The target is a bacterial plasmid stabilization protein.

Target sequence: MIQLVWTHTFARTARRFLKRTPHLRGEFEHTLRQLEEDPSHPKLRLHPLKGKLAGKHAVSLTYSHRIVLILALEDDQIILLDVGTHDQAYR

Starting nanobody, numbered sequentially along the chain: QVQLVESGGGLAKPGGSLRLSCVATGTIFGNYIGGWYRQAPGKDRELVAEIMSRSVTKYADSVKGRFTISRDDAKNAVYLQMSDLKSEDTAVYYCNIYVYILRGGEVYDTDYWGQGTRVTVSS

A model of the two together, with the target as the first chain:
């Protein structure tokens, strides 16, 4: 239903995340499926970001990891921008 | 298997307009980001515009307000409308399509590139 679009940055940071934390591959894939099915699902804790990230949103992947994204719901799409801890650069 | 064919380049005068077209042949699997890059002689290739969805785009500061990227998914096409052209816009313009696949916890991604279409802006 919702289509996920990966940016170059997201692909790079996702690859890094999956290498560092292979035990979280299931949670990563499950979170992406939840985004496709229902981005408003309470477990995702979807929320807007502020400051230089205004116009973007984040969802929880784990207690300490988040996915930064843009909602393009008029196109039935979500643009994935970055994955990492909230202290890591979103690049 | 995917080939990108650019067209629409050529000679323009300052203040003029050109429309670049990029049509993908073959099958694109999954969602993609379309883009236009350019390379002037003696310079590195630089991003001009990206289109991540019909409504989500990104532009280089030097072309904001003058260039518009768009896409037509029914035709597998990405377009760049260039207006108010300047001599600094002279370059070879390259179409790009970026795709990804997530399989078995691994990320596979690829950029496809066209051969380029030359744009020359001179009086």
């Amino acid at each position: 239903m919702i289509q996920l679009v990966w940016t170059h940055t997201f692909a790079r940071t996702a690859r890094r995340f999956l290498k560092r934390t292979p035990h979280l591959r299931g949670e990563f894939e499950h979170t992406l499926r939840q985004l496709e099915e229902d981005p408003s699902h309470p477990k995702l804790r979807l929320h807007p970001l502020k400051g230089k990230l205004a116009g973007k949103h984040a969802v929880s992947l784990t207690y300490s990891h988040r996915i930064v994204l843009i909602l393009a719901l008029e196109d039935d799409q979500i643009i994935l921008l970055d994955v990492g801890t909230h202290d890591q650069a979103y690049r | 298997q995917v080939q990108l064919v650019e067209s629409g380049g050529g000679l323009a005068k300052p203040g003029g307009s050109l429309r670049l077209s990029c049509v993908a042949t073959g099958t694109i699997f999954g969602n993609y980001i379309g883009g236009w890059y350019r390379q002037a002689p003696g310079k590195d290739r630089e991003l001009v515009a990206e289109i991540m969805s019909r409504s989500v785009t990104k532009y280089a500061d030097s072309v904001k307000g003058r260039f518009t990227i768009s896409r037509d998914d029914a035709k597998n096409a990405v377009y760049l409308q260039m207006s108010d052209l300047k001599s600094e816009d002279t370059a070879v313009y390259y179409c790009n399509i970026y795709v990804y696949i997530l399989r078995g916890g691994e990320v596979y991604d690829t950029d496809y590139w066209g051969q380029g279409t030359r744009v020359t802006v001179s009086s």

Every structure and effect described here comes from a computer prediction of the interface, and none has been measured.

## Round 1: position 50

If we introduce E50→D, should we expect the binder to improve? No, expect no meaningful change.

E50, in the binder's CDR2, only grazes the target's H8. Aspartate keeps the negative charge on a shorter side chain and makes no lasting contact, so there seems to be little to lose. The starting sequence remains the working design.

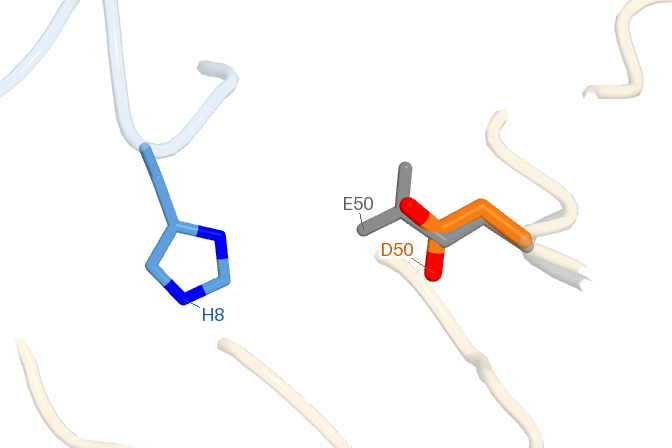
E50→D is shown near the target's H8, with the old side chain in gray, the new one in orange and the target in blue. Throughout, dashed lines are the polar contacts of just the one model drawn; the text goes by what most predictions agree on, which may be fewer bonds.

## Round 2: position 105

Where does the G105→R variant land relative to the working design? Below it, in the prediction.

The backbone of G105, in CDR3, hydrogen-bonds to the target's E29. Arginine rests against E29 but loses that bond and forms no salt bridge. The binder's Y100 also loses its hydrogen bond to the target's W6, and V107 leaves the target's A11. A long side chain may disturb a loop shape that glycine allows, so G105 stays.

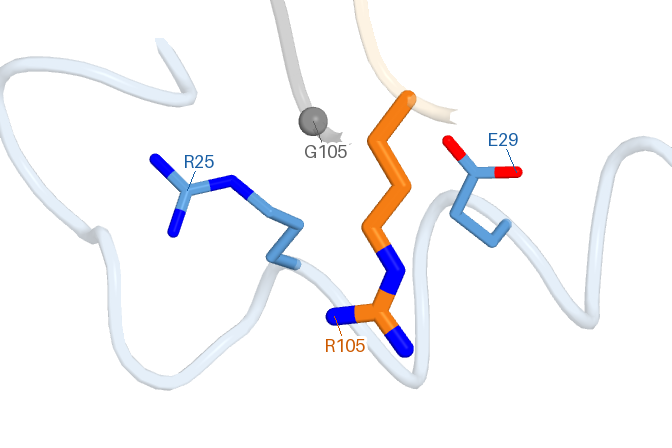
G105→R is shown with the target's R25 and E29.

## Round 3: position 102

Does L102→F damage the interface? No, it is predicted to benefit binding.

Leucine at this CDR3 position lies against the target's W6 and F28. Phenylalanine keeps those partners and also reaches L18, E29 and L32 on the target's helices. The larger, flat ring probably fills a mostly hydrophobic pocket that leucine only partly occupies. F102 joins the working design.

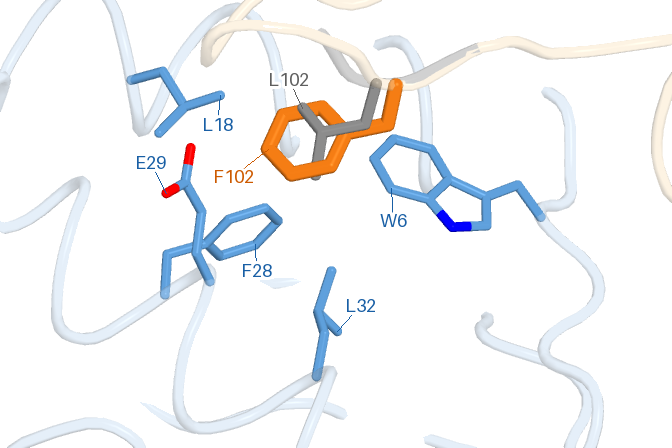
L102→F is shown with the target's W6, L18, F28, E29 and L32.

## Round 4: position 30

Does the binder bind the target better with G30→S? Yes, the prediction is better.

G30, in CDR1, has no stable contact. Serine hydrogen-bonds to the target's Q3 and, through its backbone, to Q77, both on strands. A small polar residue seems well matched to these glutamines. Other contacts shift too: the binder's E50 gains a hydrogen bond to the target's H8, while S53 loses one to the target's D75. S30 is carried forward.

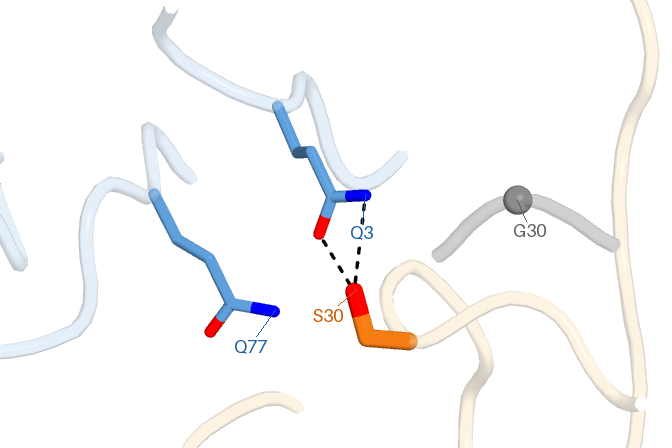
G30→S is shown with the target's Q3 and Q77, the old binder laid onto the new pose.

## Round 5: positions 30, 102 and 104

Do S30→L, F102→L and G104→Q together weaken or strengthen the binder's grip? They are predicted to weaken it.

Leucine at 30 has no polar side chain and only skims the target's Q3 and Q77. Leucine at 102 retreats to the target's W6 and F28. In CDR3, Q104 stays as marginal as glycine. Undoing the earlier gains is the likely cause, though the effects cannot be separated. None of these replacements is kept.

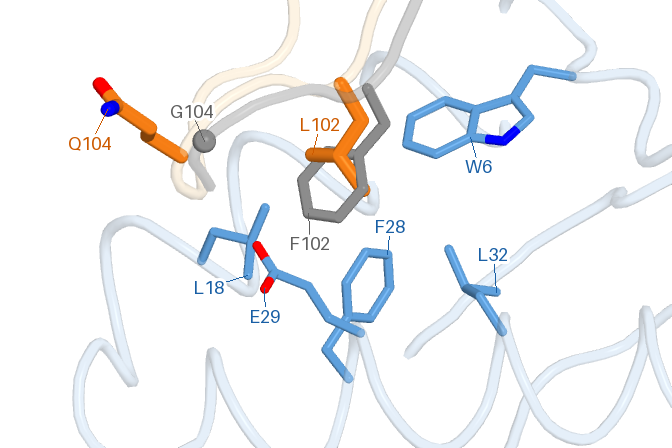
F102→L and G104→Q are shown with the target's W6, L18, F28, E29 and L32.

## Round 6: position 32

If we introduce Y32→I, should we expect an improvement? No, expect about the same result.

The binder's Y32, in CDR1, brushes the target's V5, and isoleucine makes no consistent contact. S30 loses its hydrogen bonds while S53 regains one to the target's D75, changes that may offset each other. The working design keeps Y32.

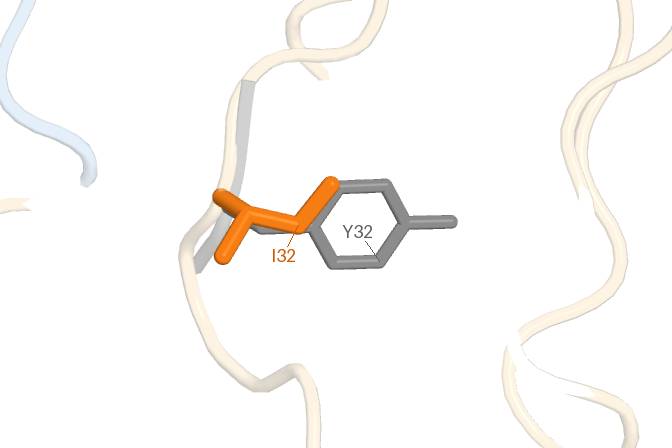
Y32→I is shown with no target residue close enough to be drawn.

## Round 7: position 53

Where does S53→V land relative to the working design? It is predicted to fall below it.

S53, in CDR2, sits loosely beside the target's A72, D75, Q77 and I79. Valine presses against the target's V5 and Q77, but the binder's S30 loses its bond to Q77 and M52 leaves the target's I79. The branched, nonpolar side chain may gain its contacts by displacing its neighbors. Serine stays.

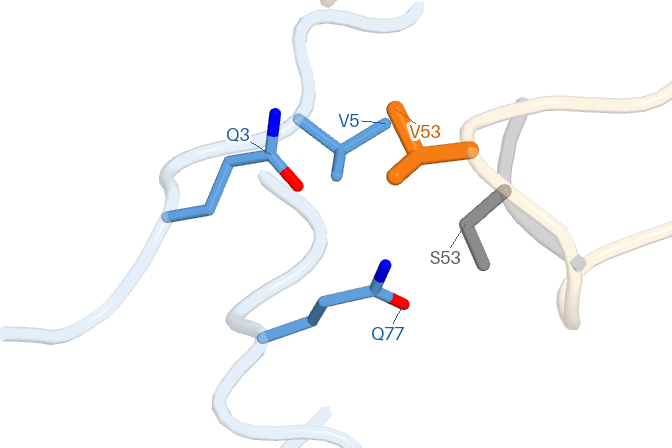
S53→V is shown with the target's Q3, V5 and Q77, the old binder laid onto the new pose.

## Round 8: positions 54, 98 and 109

Do R54→N, Y98→R and D109→S damage the interface? Yes, predicted binding suffers badly.

In CDR2, R54 forms a salt bridge with the target's D75, whereas neutral asparagine lies against I79. In CDR3, arginine at 98 gives up most of tyrosine's contact with the target's H8, and S109 reduces a salt bridge with the target's R15 to a hydrogen bond. Losing charge pairing and aromatic contact together could explain the drop, but no single replacement can be blamed. All are discarded.

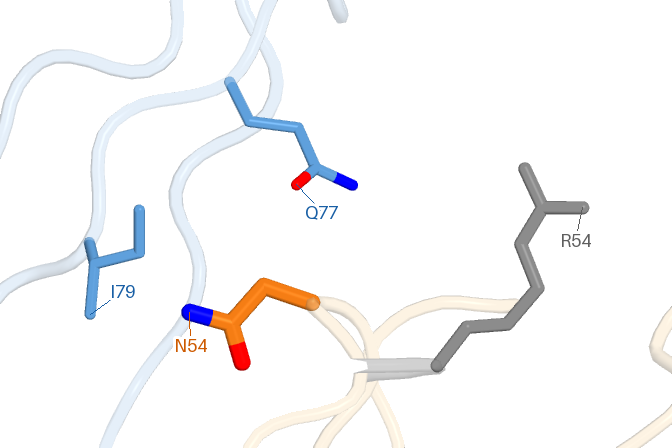
R54→N is shown with the target's Q77 and I79, the old binder laid onto the new pose.

## Round 9: positions 100, 104 and 107

Does the binder do better with Y100→R, G104→E and V107→I in CDR3? No, it is predicted to do worse.

Y100 lies across the target's W6, H8 and A11 and hydrogen-bonds to H8. Arginine keeps only W6. E104 hardly reaches the target, while I107 adds the target's A14 to valine's contacts with W6 and R15. The lost tyrosine ring is the most plausible cost, although it is not tested alone. The working design is unchanged.

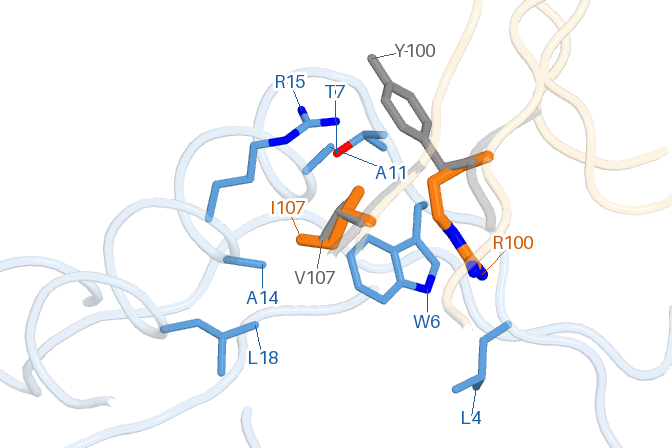
V107→I and Y100→R are shown with target residues including W6, A11, A14 and R15.

## Round 10: position 102

Does F102→H weaken or strengthen the grip? The prediction is that it weakens it.

Histidine hydrogen-bonds to the target's E29 but loses phenylalanine's snug fit among W6, L18, F28 and L32. It is aromatic too, but smaller and more polar, which suggests that this pocket rewards hydrophobic bulk over a hydrogen bond. F102 remains.

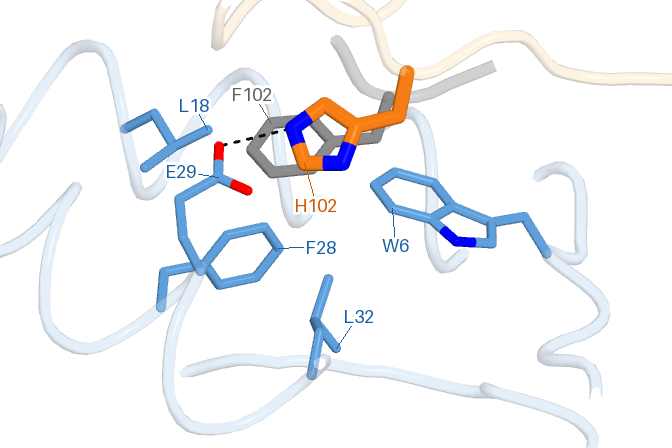
F102→H is shown with the target's W6, L18, F28, E29 and L32.

## Round 11: positions 98, 102 and 105

If we introduce Y98→H, F102→L and G105→N, should we expect an improvement? No, expect a decline.

H98 preserves the contact with the target's H8. N105 trades glycine's backbone bond to the target's E29 for a hydrogen bond and close contact with R25. L102 again reaches only the target's W6 and F28. Round 3 makes that emptier pocket a likely contributor, though the other replacements may matter as well. The set is dropped.

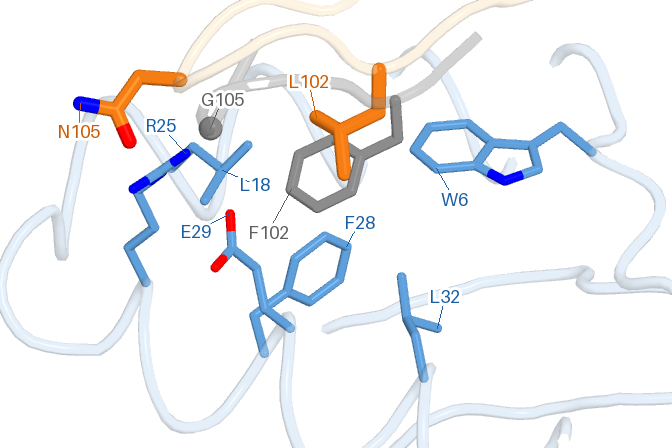
F102→L and G105→N are shown with the target's W6, L18, R25, F28, E29 and L32.

## Round 12: position 104

Where does G104→F land relative to the working design? On par with it, as modelled.

Glycine here is at the fringe of the target's R25 and E29, and phenylalanine finds no regular partner. The ring probably points away from the target, leaving its hydrophobic surface unused. G104 is retained.

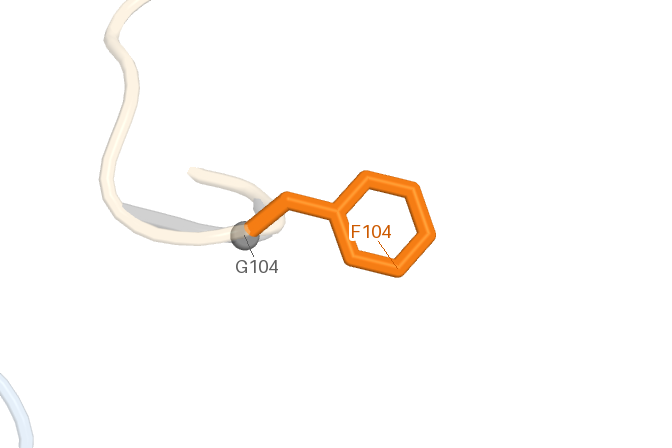
G104→F is shown with no target residue near enough to appear.

## Round 13: positions 31, 33 and 107

Do N31→E, I33→V and V107→I damage the interface? No, they are expected to benefit binding.

CDR1 loosens: E31 lacks asparagine's hydrogen bond to the backbone of the target's L4, V33 loses isoleucine's hold on the target's T7 and H8, and S30 loses its bonds. CDR3 settles closer: I107 reaches the target's A14, Y98 and Y100 both meet T7, and Y98 hydrogen-bonds to the backbone of H8.

The closer CDR3 fit may outweigh the CDR1 losses, but the credit cannot be divided. All three replacements enter the working design.

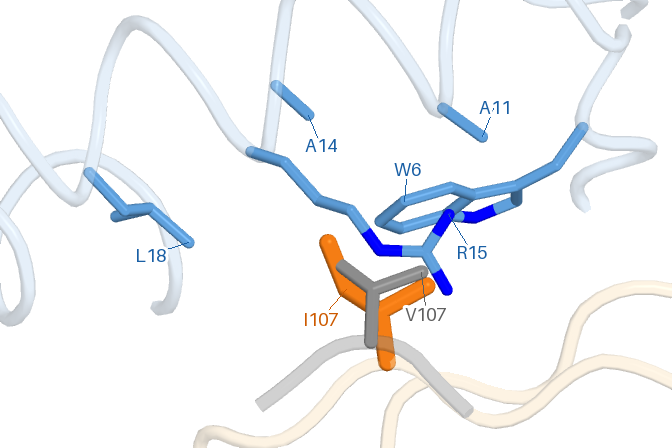
V107→I is shown with the target's W6, A11, A14, R15 and L18.

## Round 14: positions 29, 109 and 111

Does the binder bind better with F29→S, D109→E and D111→S? Yes, it is predicted to.

The binder's positions 29, in CDR1, and 111, in CDR3, have no stable contact before or after. E109 loses aspartate's salt bridge to the target's R15 and only grazes H8. These contacts do not explain the gain. It may be indirect, since S30 recovers its bonds to the target's Q3 and Q77 and E31 settles against the target's V5. The whole set is carried forward.

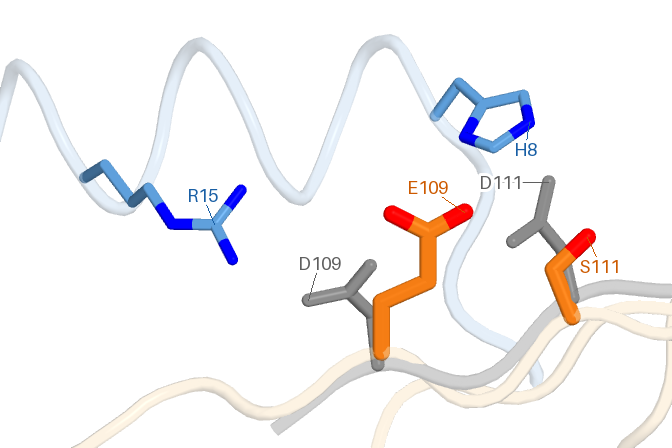
D109→E and D111→S are shown with the target's H8 and R15.

## Round 15: positions 56, 98 and 102

Do V56→L, Y98→F and F102→I weaken or strengthen the grip? They weaken it sharply in the prediction.

L56, in CDR2, keeps valine's contacts with the target's I70 and I79. F98, which lacks tyrosine's hydroxyl, loses the target's T7 and the hydrogen bond to H8's backbone. I102 no longer reaches the target's L18 or L32.

New backbone bonds form from the binder's 102, 104 and 105 to the target's R33, E29 and R25. They apparently cannot make up for the losses at 98 and 102, whose separate costs are unknown. Nothing is kept.

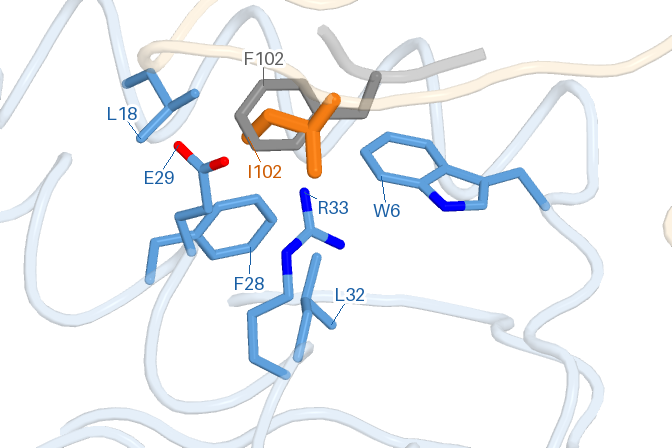
F102→I is shown with the target's W6, L18, F28, E29, L32 and R33.

## Round 16: position 107

If we introduce I107→Y, should we expect an improvement? No, expect a steep decline.

Isoleucine nestles against the target's W6, A14 and R15, with a backbone hydrogen bond to R15. Tyrosine holds none of these, and the binder's Y98 and Y100 also lose the target's T7. The ring is probably too large for the space and unseats CDR3. Even with a new salt bridge from E109 to the target's R15 the variant falls short, so I107 stays.

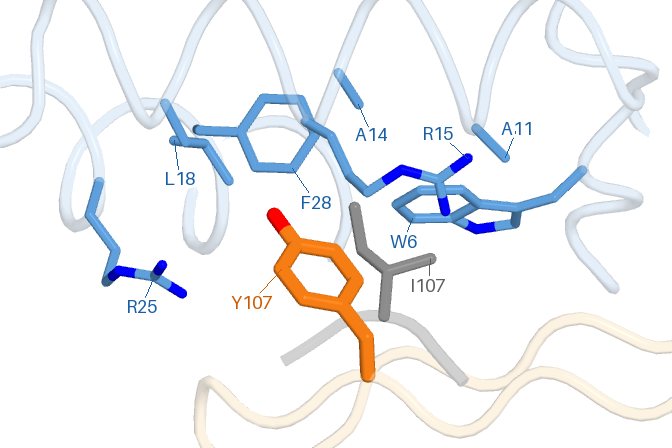
I107→Y is shown with target residues including W6, A14, R15 and L18.

## Round 17: positions 30, 31 and 52

Where does the variant with S30→N, E31→I and M52→L land? It is predicted to be level with the working design.

N30 reproduces serine's bonds to the target's Q3 and Q77. I31 lies along the target's Q3 and V5 as glutamate does, though it misses L4. L52 takes over methionine's contact with the target's I79. Each new residue seems able to do much the same job as the old one, and the working design stands.

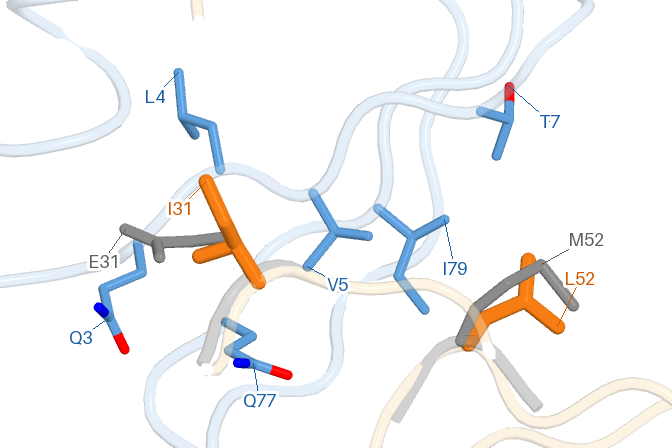
E31→I and M52→L are shown with the target's Q3, L4, V5, T7, Q77 and I79.

## Round 18: positions 31, 54 and 107

Do E31→N, R54→K and I107→V damage the interface? No, predicted binding holds about steady.

N31 restores the hydrogen bond to the backbone of the target's L4. K54 keeps a backbone bond to the target's D75 but loses the salt bridge. V107 gives up the target's A14, and F102 slips off the target's L32. Either these differences are minor or they cancel out. The replacements are not adopted.

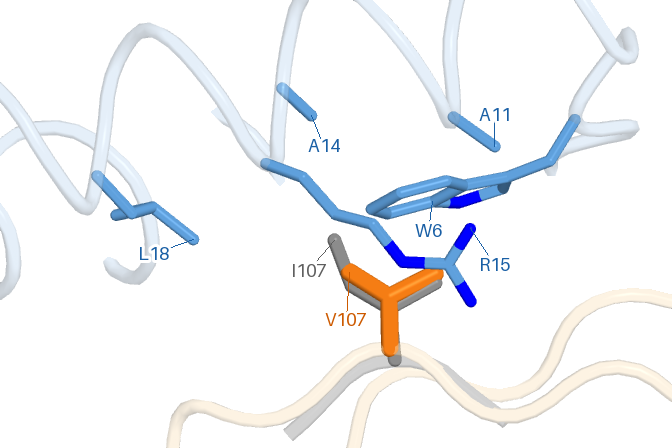
I107→V is shown with the target's W6, A11, A14, R15 and L18.

## Round 19: positions 56, 105 and 107

Does the binder bind better with V56→P, G105→K and I107→V? No, the prediction is far worse.

Beforehand, V56 rests on the target's I70 and I79, G105 skirts R25 and E29, and I107 meets W6, A14 and R15. The variant cannot be placed reliably on the target, so its contacts are unknown. Valine at 107 is tolerated in other designs, which points toward proline restricting the CDR2 backbone or lysine disturbing CDR3. The set is rejected.

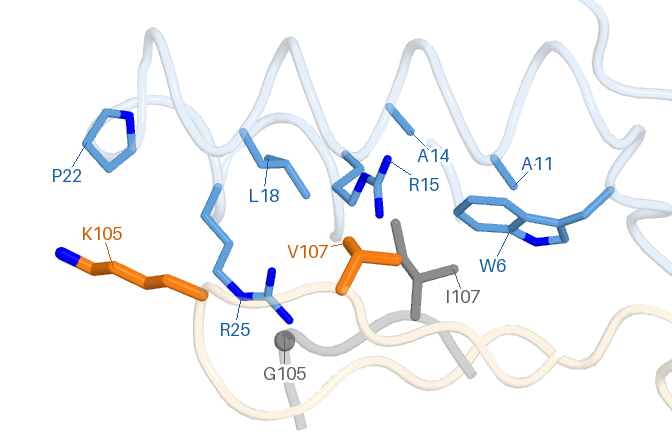
I107→V and G105→K are shown with the target's W6, A11, A14, R15, L18, P22 and R25.

## The resulting design

The best design overall is the one from round 14, carrying F29→S, G30→S, N31→E, I33→V, L102→F, V107→I, D109→E and D111→S. Its interface is modelled with confidence and is predicted to be far better than that of the starting nanobody.

Final sequence: QVQLVESGGGLAKPGGSLRLSCVATGTISSEYVGGWYRQAPGKDRELVAEIMSRSVTKYADSVKGRFTISRDDAKNAVYLQMSDLKSEDTAVYYCNIYVYIFRGGEIYETSYWGQGTRVTVSS

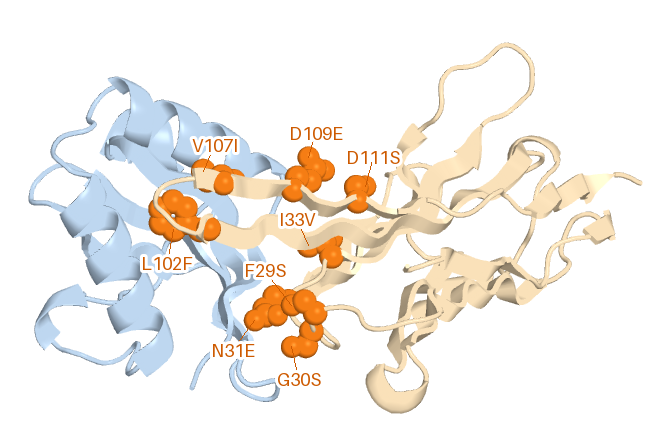
The whole final complex is shown with the target in pale blue, the binder in pale orange and the side chains that differ from the start as orange spheres.

## What does this target want from a binder?

The predictions favor a CDR3 that surrounds the target's W6 and fits against the neighboring helices. Phenylalanine suits binder position 102, where it fills the pocket formed by the target's W6, L18, F28 and L32. Position 107 calls for isoleucine or valine beside the target's R15. Tyrosines at 98 and 100 cover the target's T7 and H8 and add hydrogen bonds, though both are replaced only in combinations.

In CDR1, the predictions favor a small polar residue at 30, serine or asparagine, facing the target's Q3 and Q77, while 31 accepts varied side chains. In CDR2, methionine or leucine at 52 and valine at 56 cover the target's hydrophobic strand residues around I79. Serines at 53 and 55 and arginine at 54 engage the target's E74 and D75, and lysine at 54 appears tolerable.

The predictions argue against smaller or polar residues at 102, tyrosine at 107, valine at 53 and arginine at 105. Glycine is the safest choice at 105, and proline at 56 is suspect. The single replacements tried at 32, 50 and 104 offer no gain. Across this interface, a close fit appears to matter more than an added hydrogen bond or salt bridge.